# Editing a minibinder against a calcineurin-like phosphoesterase

The starting design was a 66-residue minibinder, modelled with its first strand paired along a strand of the target and its second helix resting on a neighbouring helix. The target was a calcineurin-like phosphoesterase domain-containing protein from a Desulfobacteraceae bacterium. All structures and binding effects here were computed rather than measured.

Target sequence: MECSKRIGLLADSHGNLESILKGVVCLNNAQSNILIHLGDIFDSLRNDNLYEIFETIDRNGFMTVKGNNDFQIETMLNNGHFFDLPLIKKKKIISFLKHMPMRLVDENICFTHSLPFNSVRSFYEPVDTGTTDRALQLFNETLYKVIFCGHSHSSVLFRWSSGNVTREQIKPNETILFNSSERYIIIVGSSDNGECGVFDRDQMSYRRIYLHQ

Starting design: MTLRLTIEFILNRDMIETIEEIAESEGLSKEEAAKEFLREYPSMPADYEVEEVEFDGDRATITIVI

Backbone model:
Amino acid sequence: MECSKRIGLLADSHGNLESILKGVVCLNNAQSNILIHLGDIFDSLRNDNLYEIFETIDRNGFMTVKGNNDFQIETMLNNGHFFDLPLIKKKKIISFLKHMPMRLVDENICFTHSLPFNSVRSFYEPVDTGTTDRALQLFNETLYKVIFCGHSHSSVLFRWSSGNVTREQIKPNETILFNSSERYIIIVGSSDNGECGVFDRDQMSYRRIYLHQ
Amino acid sequence: MTLRLTIEFILNRDMIETIEEIAESEGLSKEEAAKEFLREYPSMPADYEVEEVEFDGDRATITIVI
């Protein structure tokens, strides 16, 4: 039986193990073939479940990109924080964080945490500031057809069409069909807030899934 | 079904050190050491093949087919 390429997306779980577990169930029910976490898996302020979260991400085969809070947790671990976590578990988490890539790219489709500019500091710059200014900059500085990112915890899209950029809300459970003549930046909502999404590579569509219904 | 992904790393100091350590200890080029680095990426799919590795300044890209 032929399977569609459906990419299940989580973002900004911020140390919330339960949200990751619920997200996995949701994305599996949506028949996702590949799971990507867009970063901020961990959180520097909600950090009492580091190993369990690592294990859940690893066991479920998530591909990941690095977020600013993942970088912060890595820094804290390298500086000797978390004395009550066994050294062997710390080493596994450090290795996981150390190997997180900045970006995943499928042809002209990009998966990133925030701005895909060439610096670690771009982790901290959300694309969505309530205006189109940063989205326009990103469209001008890249050639991607679609960019999926998180960081701002909003569920919006930016649409480039005929030289104009609009910022649009994505309704809960809405499906966006990507037009061949347009370009898009999709903000995937925070899994901590019950959000996830499915990108259907074959149909070139994105569905926002909101779990608090 | 296959998916072709390019995994892009913007190299920070720790990643550069890791790749250089692999290259030195294994007697490998930077490109081959980067392939070994990818094998330590913990969330890799069960089946994949490395198609391409490219090193350009502080950027490394590894293309895999799943």

The binder's Thr6 and Glu8 made backbone hydrogen bonds to target Val105, Met102 and Arg103. Between them, binder Ile7 lay against target Met63, Pro101 and Leu104, while the helix's Phe37 and Tyr41 met target His99. Each step was compared with the best design so far, called the parent.

## Step 1: E49K

E49K was expected to make a weaker binder and was dropped. The binder's Glu49, on its second strand, had no steady target contact, yet reversing its charge left no reliable pose. The contacts did not explain why.

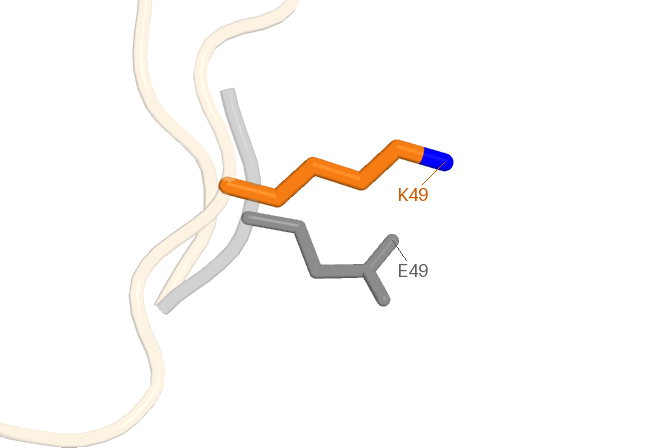
E49K, with no target residue near enough to draw; close-ups show old side chains in gray, new ones in orange and target residues in blue. Only one of the repeated predictions is pictured each time, with dashes for its possible hydrogen bonds; the text goes by what most predictions agree on, which may be fewer bonds.

## Step 2: I7A

With I7A, predicted binding was essentially unchanged, so the parent stayed. The smaller alanine kept target Pro101 but no longer reached Met63 or Leu104. New contacts from binder Phe9 to target Met100 and binder Met15 to target Lys98 may have compensated.

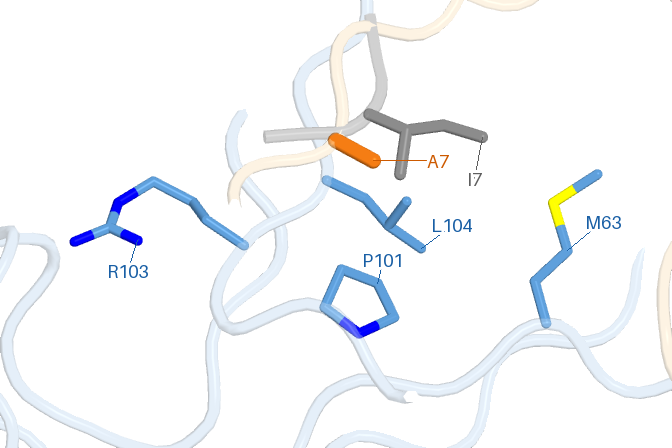
I7A with target Met63, Pro101, Arg103 and Leu104.

## Step 3: T2Q

T2Q left the expected binding about the same and was not kept. The binder's Thr2, in the opening loop, had only grazed target Lys5, and glutamine found no lasting partner.

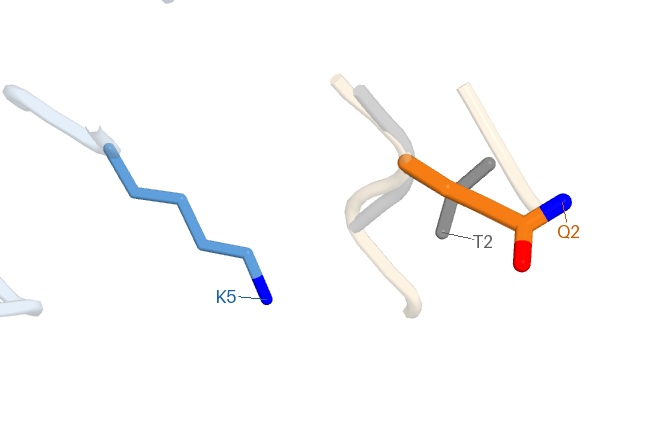
T2Q with target Lys5.

## Step 4: T2Y and I7E

The design carrying T2Y and I7E was expected to be a far weaker binder and was discarded. It had no dependable pose. Placing a charge where binder Ile7 met the nonpolar target residues Met63, Pro101 and Leu104 was a plausible cause, though the tyrosine's effect was not separated.

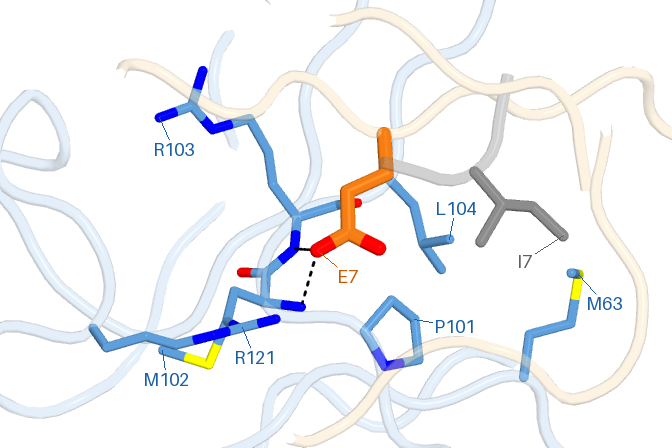
I7E with target Met63, Pro101 and Leu104.

## Step 5: T6K

T6K gave what was expected to be a stronger binder, and it became the parent. The new lysine only brushed target Val105, Asp106 and Glu107, but the pose shifted. Binder Glu8 gave up its backbone bond to target Arg103 and took over Thr6's pairing with target Val105. Binder Ile7 traded target Pro101 for Asp106, and binder Phe9 reached target Met63. The benefit probably came from this realignment of the strand.

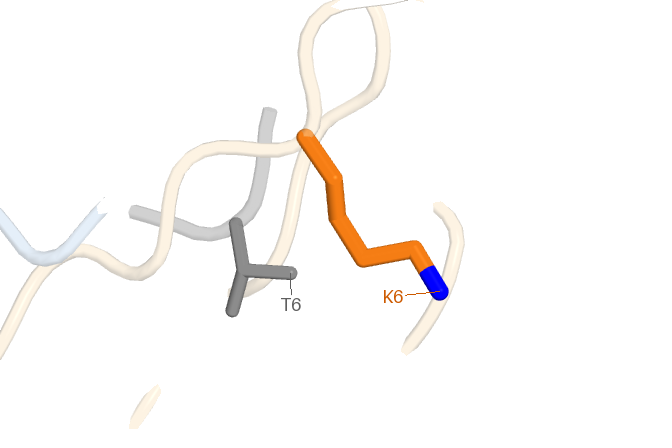
T6K, with the old binder laid onto the new pose and no target residue near enough to draw.

## Step 6: L5V and R59E

Together, L5V and R59E were expected to strengthen binding, and both were carried forward. Binder Leu5 had touched target Ile34 and Asp106; valine kept Ile34 and met Lys5 and Arg201. On the binder's third strand, Arg59 had sat near the like-charged target Arg103, whereas glutamate formed a salt bridge with it. Turning repulsion into attraction likely helped, but neither edit was tested alone.

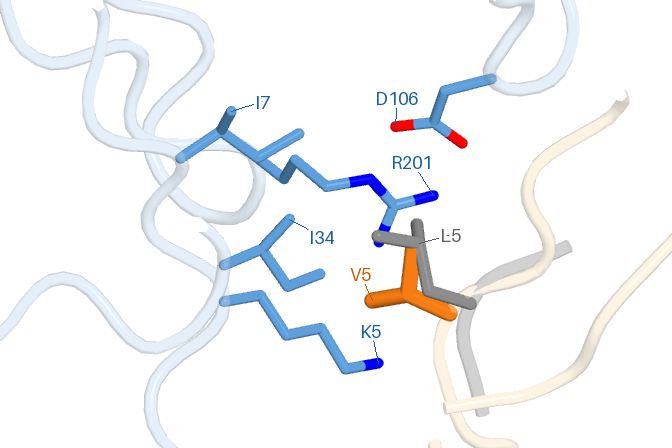
L5V with target Lys5, Ile34, Asp106 and Arg201.

## Step 7: Y41N and S43H

A much weaker binder was expected from Y41N with S43H, so the parent stood. Binder Tyr41 had rested on target Phe96 and His99; asparagine lost Phe96 but hydrogen-bonded to the His99 backbone. In the following binder loop, Ser43 had bonded to the backbone of target Ile57 and Phe62. Histidine lost both bonds and lay against target Ile57, Asp58 and Phe96. Either edit could have been responsible.

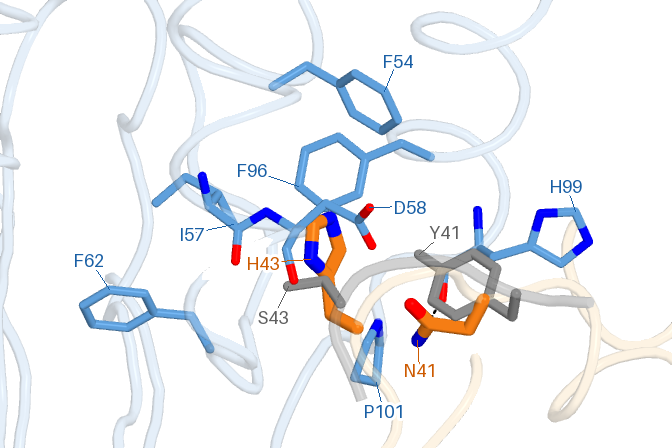
S43H and Y41N with target Ile57, Asp58, Phe62, Phe96 and His99.

## Step 8: M44F

M44F sharply weakened predicted binding and was set aside. The binder's Met44 had skimmed target Gly61 and Phe62. Phenylalanine settled on target Met63, while binder Ile66 lost target Ile34. The rigid ring may have disturbed nearby packing, although the contacts hardly accounted for so large a drop.

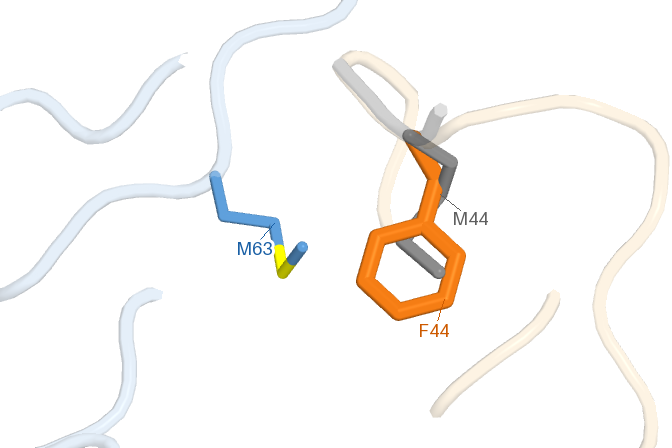
M44F with target Met63.

## Step 9: M15Q

The M15Q variant was expected to bind about as well as the parent and did not replace it. In the binder's first helix, Met15 had leaned on target His99. Glutamine instead hydrogen-bonded to the backbone of target Lys98 and Met100, apparently an even exchange.

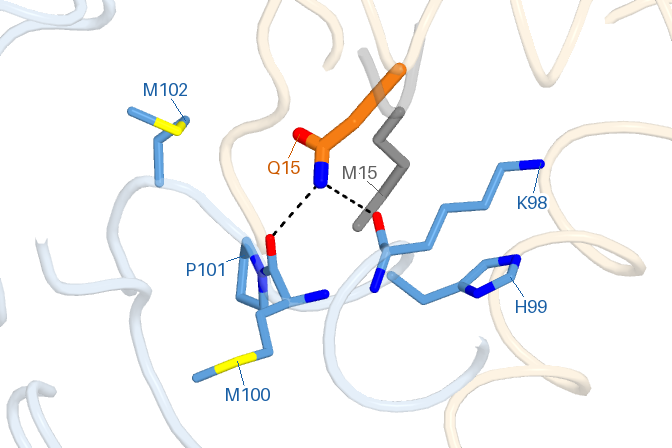
M15Q with target Lys98, His99 and Met100, the old binder laid onto the new pose.

## Step 10: E8A and P42R

E8A with P42R was expected to yield a stronger binder, and the pair was adopted. Binder Ala8 preserved the bond to target Val105, which required only backbone atoms. Binder Pro42 had packed against target Phe54 and Phe96; arginine hydrogen-bonded to target Thr64 and the His99 backbone. Those bonds may have helped, but credit belonged to the pair.

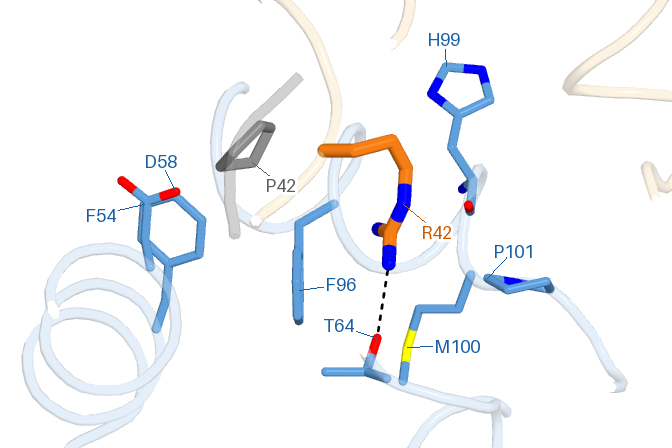
P42R with target Phe54, Thr64, Phe96 and His99.

## Step 11: S43H

On its own, S43H was expected to produce a far weaker binder, and it was rejected. Binder Ser43's bonds to the backbone of target Ile57 and Phe62 again vanished, though histidine touched both residues as well as Asp58 and Phe96. A small hydroxyl seemed to fit where a ring could not make the same bonds. This edit might therefore have explained step 7.

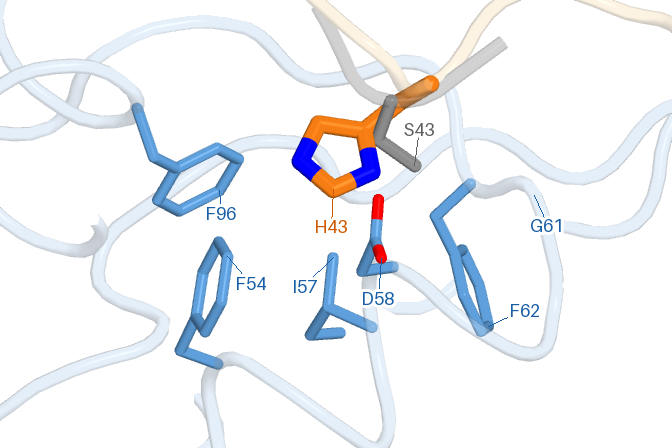
S43H with target Ile57, Asp58, Phe62 and Phe96.

## Step 12: I7A and A8E

Predicted binding fell steeply with I7A and A8E, and neither was retained. No convincing pose remained. Binder Ile7 had been touching target Met63, Leu104 and Asp106, and binder Ala8 pairing with target Val105. Since glutamate had made that same pairing earlier, shortening Ile7 was the likelier cause.

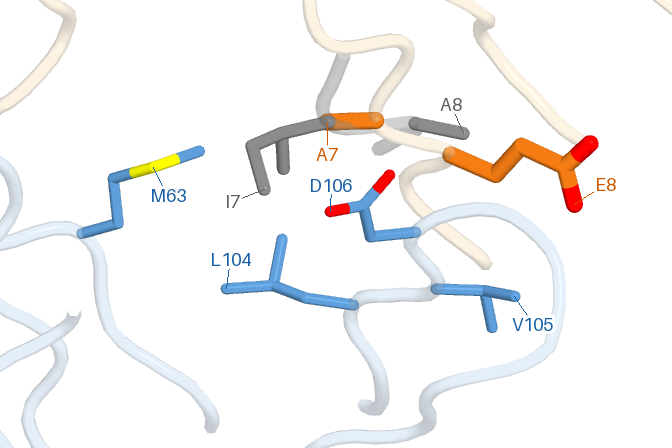
I7A and A8E with target Met63, Leu104, Val105 and Asp106.

## Step 13: M15W

M15W was expected to be a much weaker binder and went no further. Binder Met15 had lain across target His99, Met100 and Pro101. Tryptophan kept His99 and Pro101 and bonded to the His99 backbone, but binder Ile10 lost its backbone bond to target Arg103 and its contact with Val105. The bulky ring may have pried the strands apart.

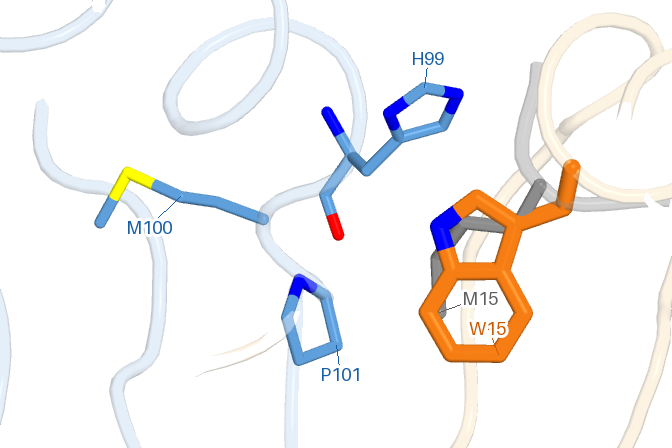
M15W with target His99, Met100 and Pro101.

## Step 14: M15Q and Y41N

Combining M15Q and Y41N gave a design expected to be a stronger binder, which became the parent. Binder Gln15 replaced methionine's packing with a hydrogen bond to the backbone of target Met100. Binder Asn41 kept tyrosine's contact with target His99 and added a bond to its backbone. Binder Glu40 also gained a bond to target Ser95.

Both amides suited the target's exposed backbone. M15Q had been neutral on an earlier parent and Y41N was never tried alone, so their shares remained uncertain.

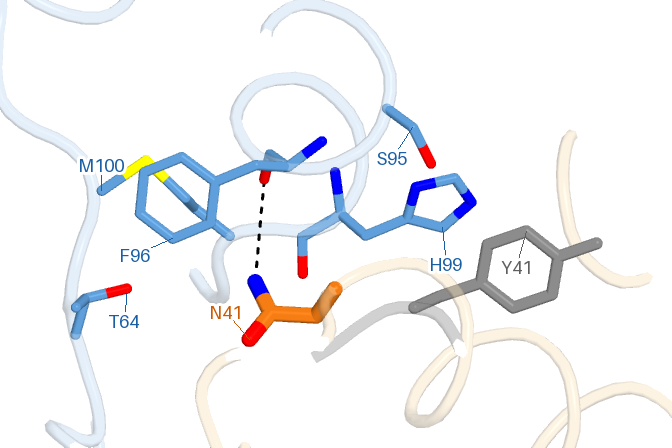
Y41N with target Ser95, Phe96, His99 and Met100.

## Step 15: I7A and S43H

Far weaker binding was expected for I7A with S43H, leaving the parent in place. The model found no trustworthy pose. The pair removed both the binder's Ile7 side chain from target Met63 and Leu104 and the Ser43 hydroxyl that bonded to target Ile57 and Phe62.

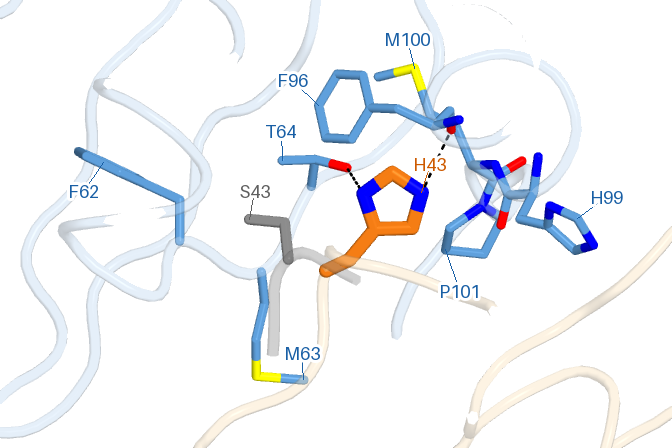
S43H with target Phe62, Met63, Thr64 and Phe96.

## Step 16: S43H

Applied alone to this parent, S43H was again expected to make a far weaker binder and was dropped. Histidine touched target Asp58 and Phe96 but lacked serine's bonds to the target backbone. Binder Glu40 also lost its bond to target Ser95, suggesting that the disturbance spread into the helix.

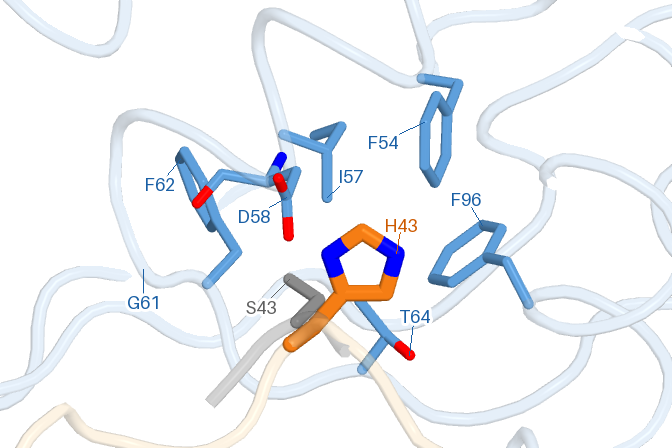
S43H with target Ile57, Asp58, Phe62 and Phe96.

## Step 17: I7A

I7A alone was now expected to give a much weaker binder, and it was not kept. Without binder Ile7 against target Met63, Leu104 and Asp106, no reliable pose emerged. The same edit had been harmless in step 2, so the realigned strand probably depended more on this side chain. A tolerated edit needed retesting once the pose had moved.

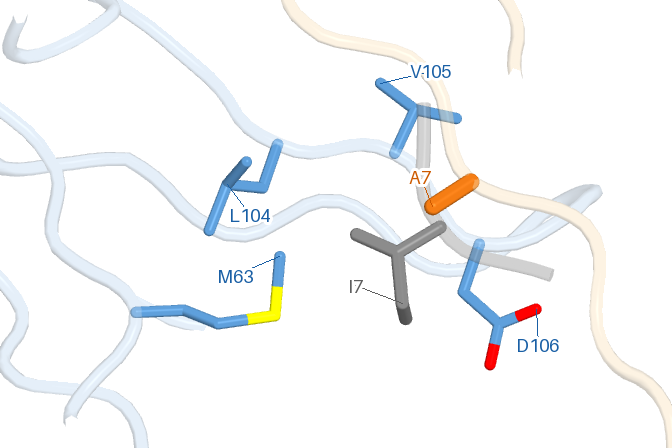
I7A with target Met63, Leu104, Val105 and Asp106.

## Step 18: N12Q

N12Q was expected to be a weaker binder, and the parent was retained. In the loop after the binder's first strand, Asn12 had touched target Met102 and Asn118. The longer glutamine kept only Met102, and binder Glu59 lost its bond to target Asn118, suggesting a poorer local fit.

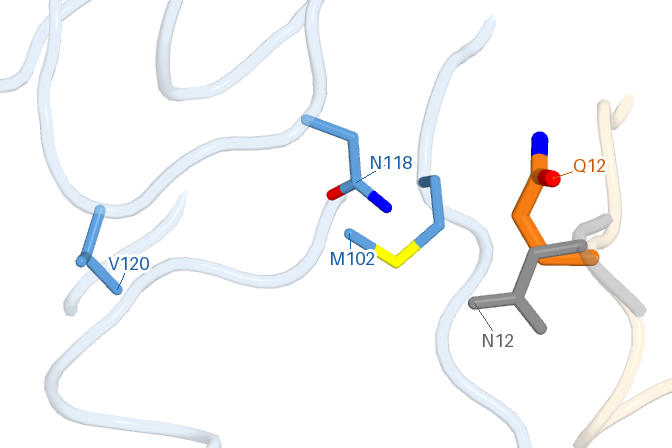
N12Q with target Met102, Asn118 and Val120.

## The final design

The best design came from step 14 and carried L5V, T6K, E8A, M15Q, Y41N, P42R and R59E. It had a confidently modelled interface and was expected to be a far stronger binder than the start.

Final design: MTLRVKIAFILNRDQIETIEEIAESEGLSKEEAAKEFLRENRSMPADYEVEEVEFDGDEATITIVI

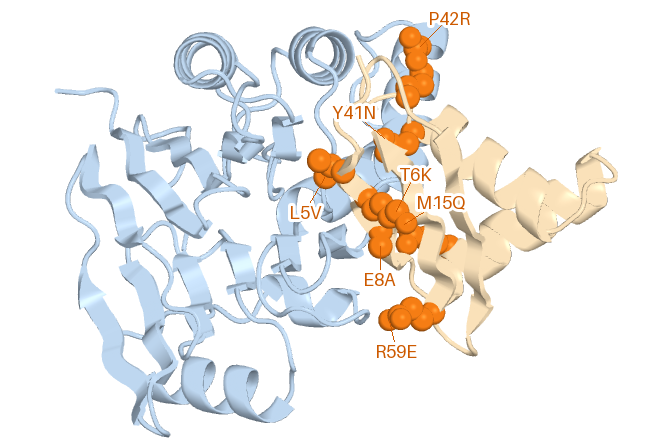
The whole final complex, with the target pale blue, the binder pale orange and side chains changed from the start as orange spheres.

## What this target wants

The predictions favored a binder strand paired through positions 8 and 10 with target Met102, Arg103 and Val105, as seen after Lys6 was introduced. They favored a substantial hydrophobic side chain at binder position 7, with Ile7 and Phe9 covering target Met63 and Leu104, and Val5 nearby on target Ile34.

Elsewhere, they favored polar binder groups that reached the target's backbone: Ser43 for Ile57 and Phe62, Asn41 for His99 and Gln15 for Met100. Binder Asn12 suited target Asn118. In the final model, binder Glu59 and Arg42 formed salt bridges with target Arg103 and Asp58 respectively, though each arrived with another edit.

The predictions argued against bulky rings at binder positions 15, 43 and 44, a longer amide at 12, lysine at 49 and, with less certainty, a charge at 7. Once the strand had shifted, they strongly disfavored shrinking Ile7.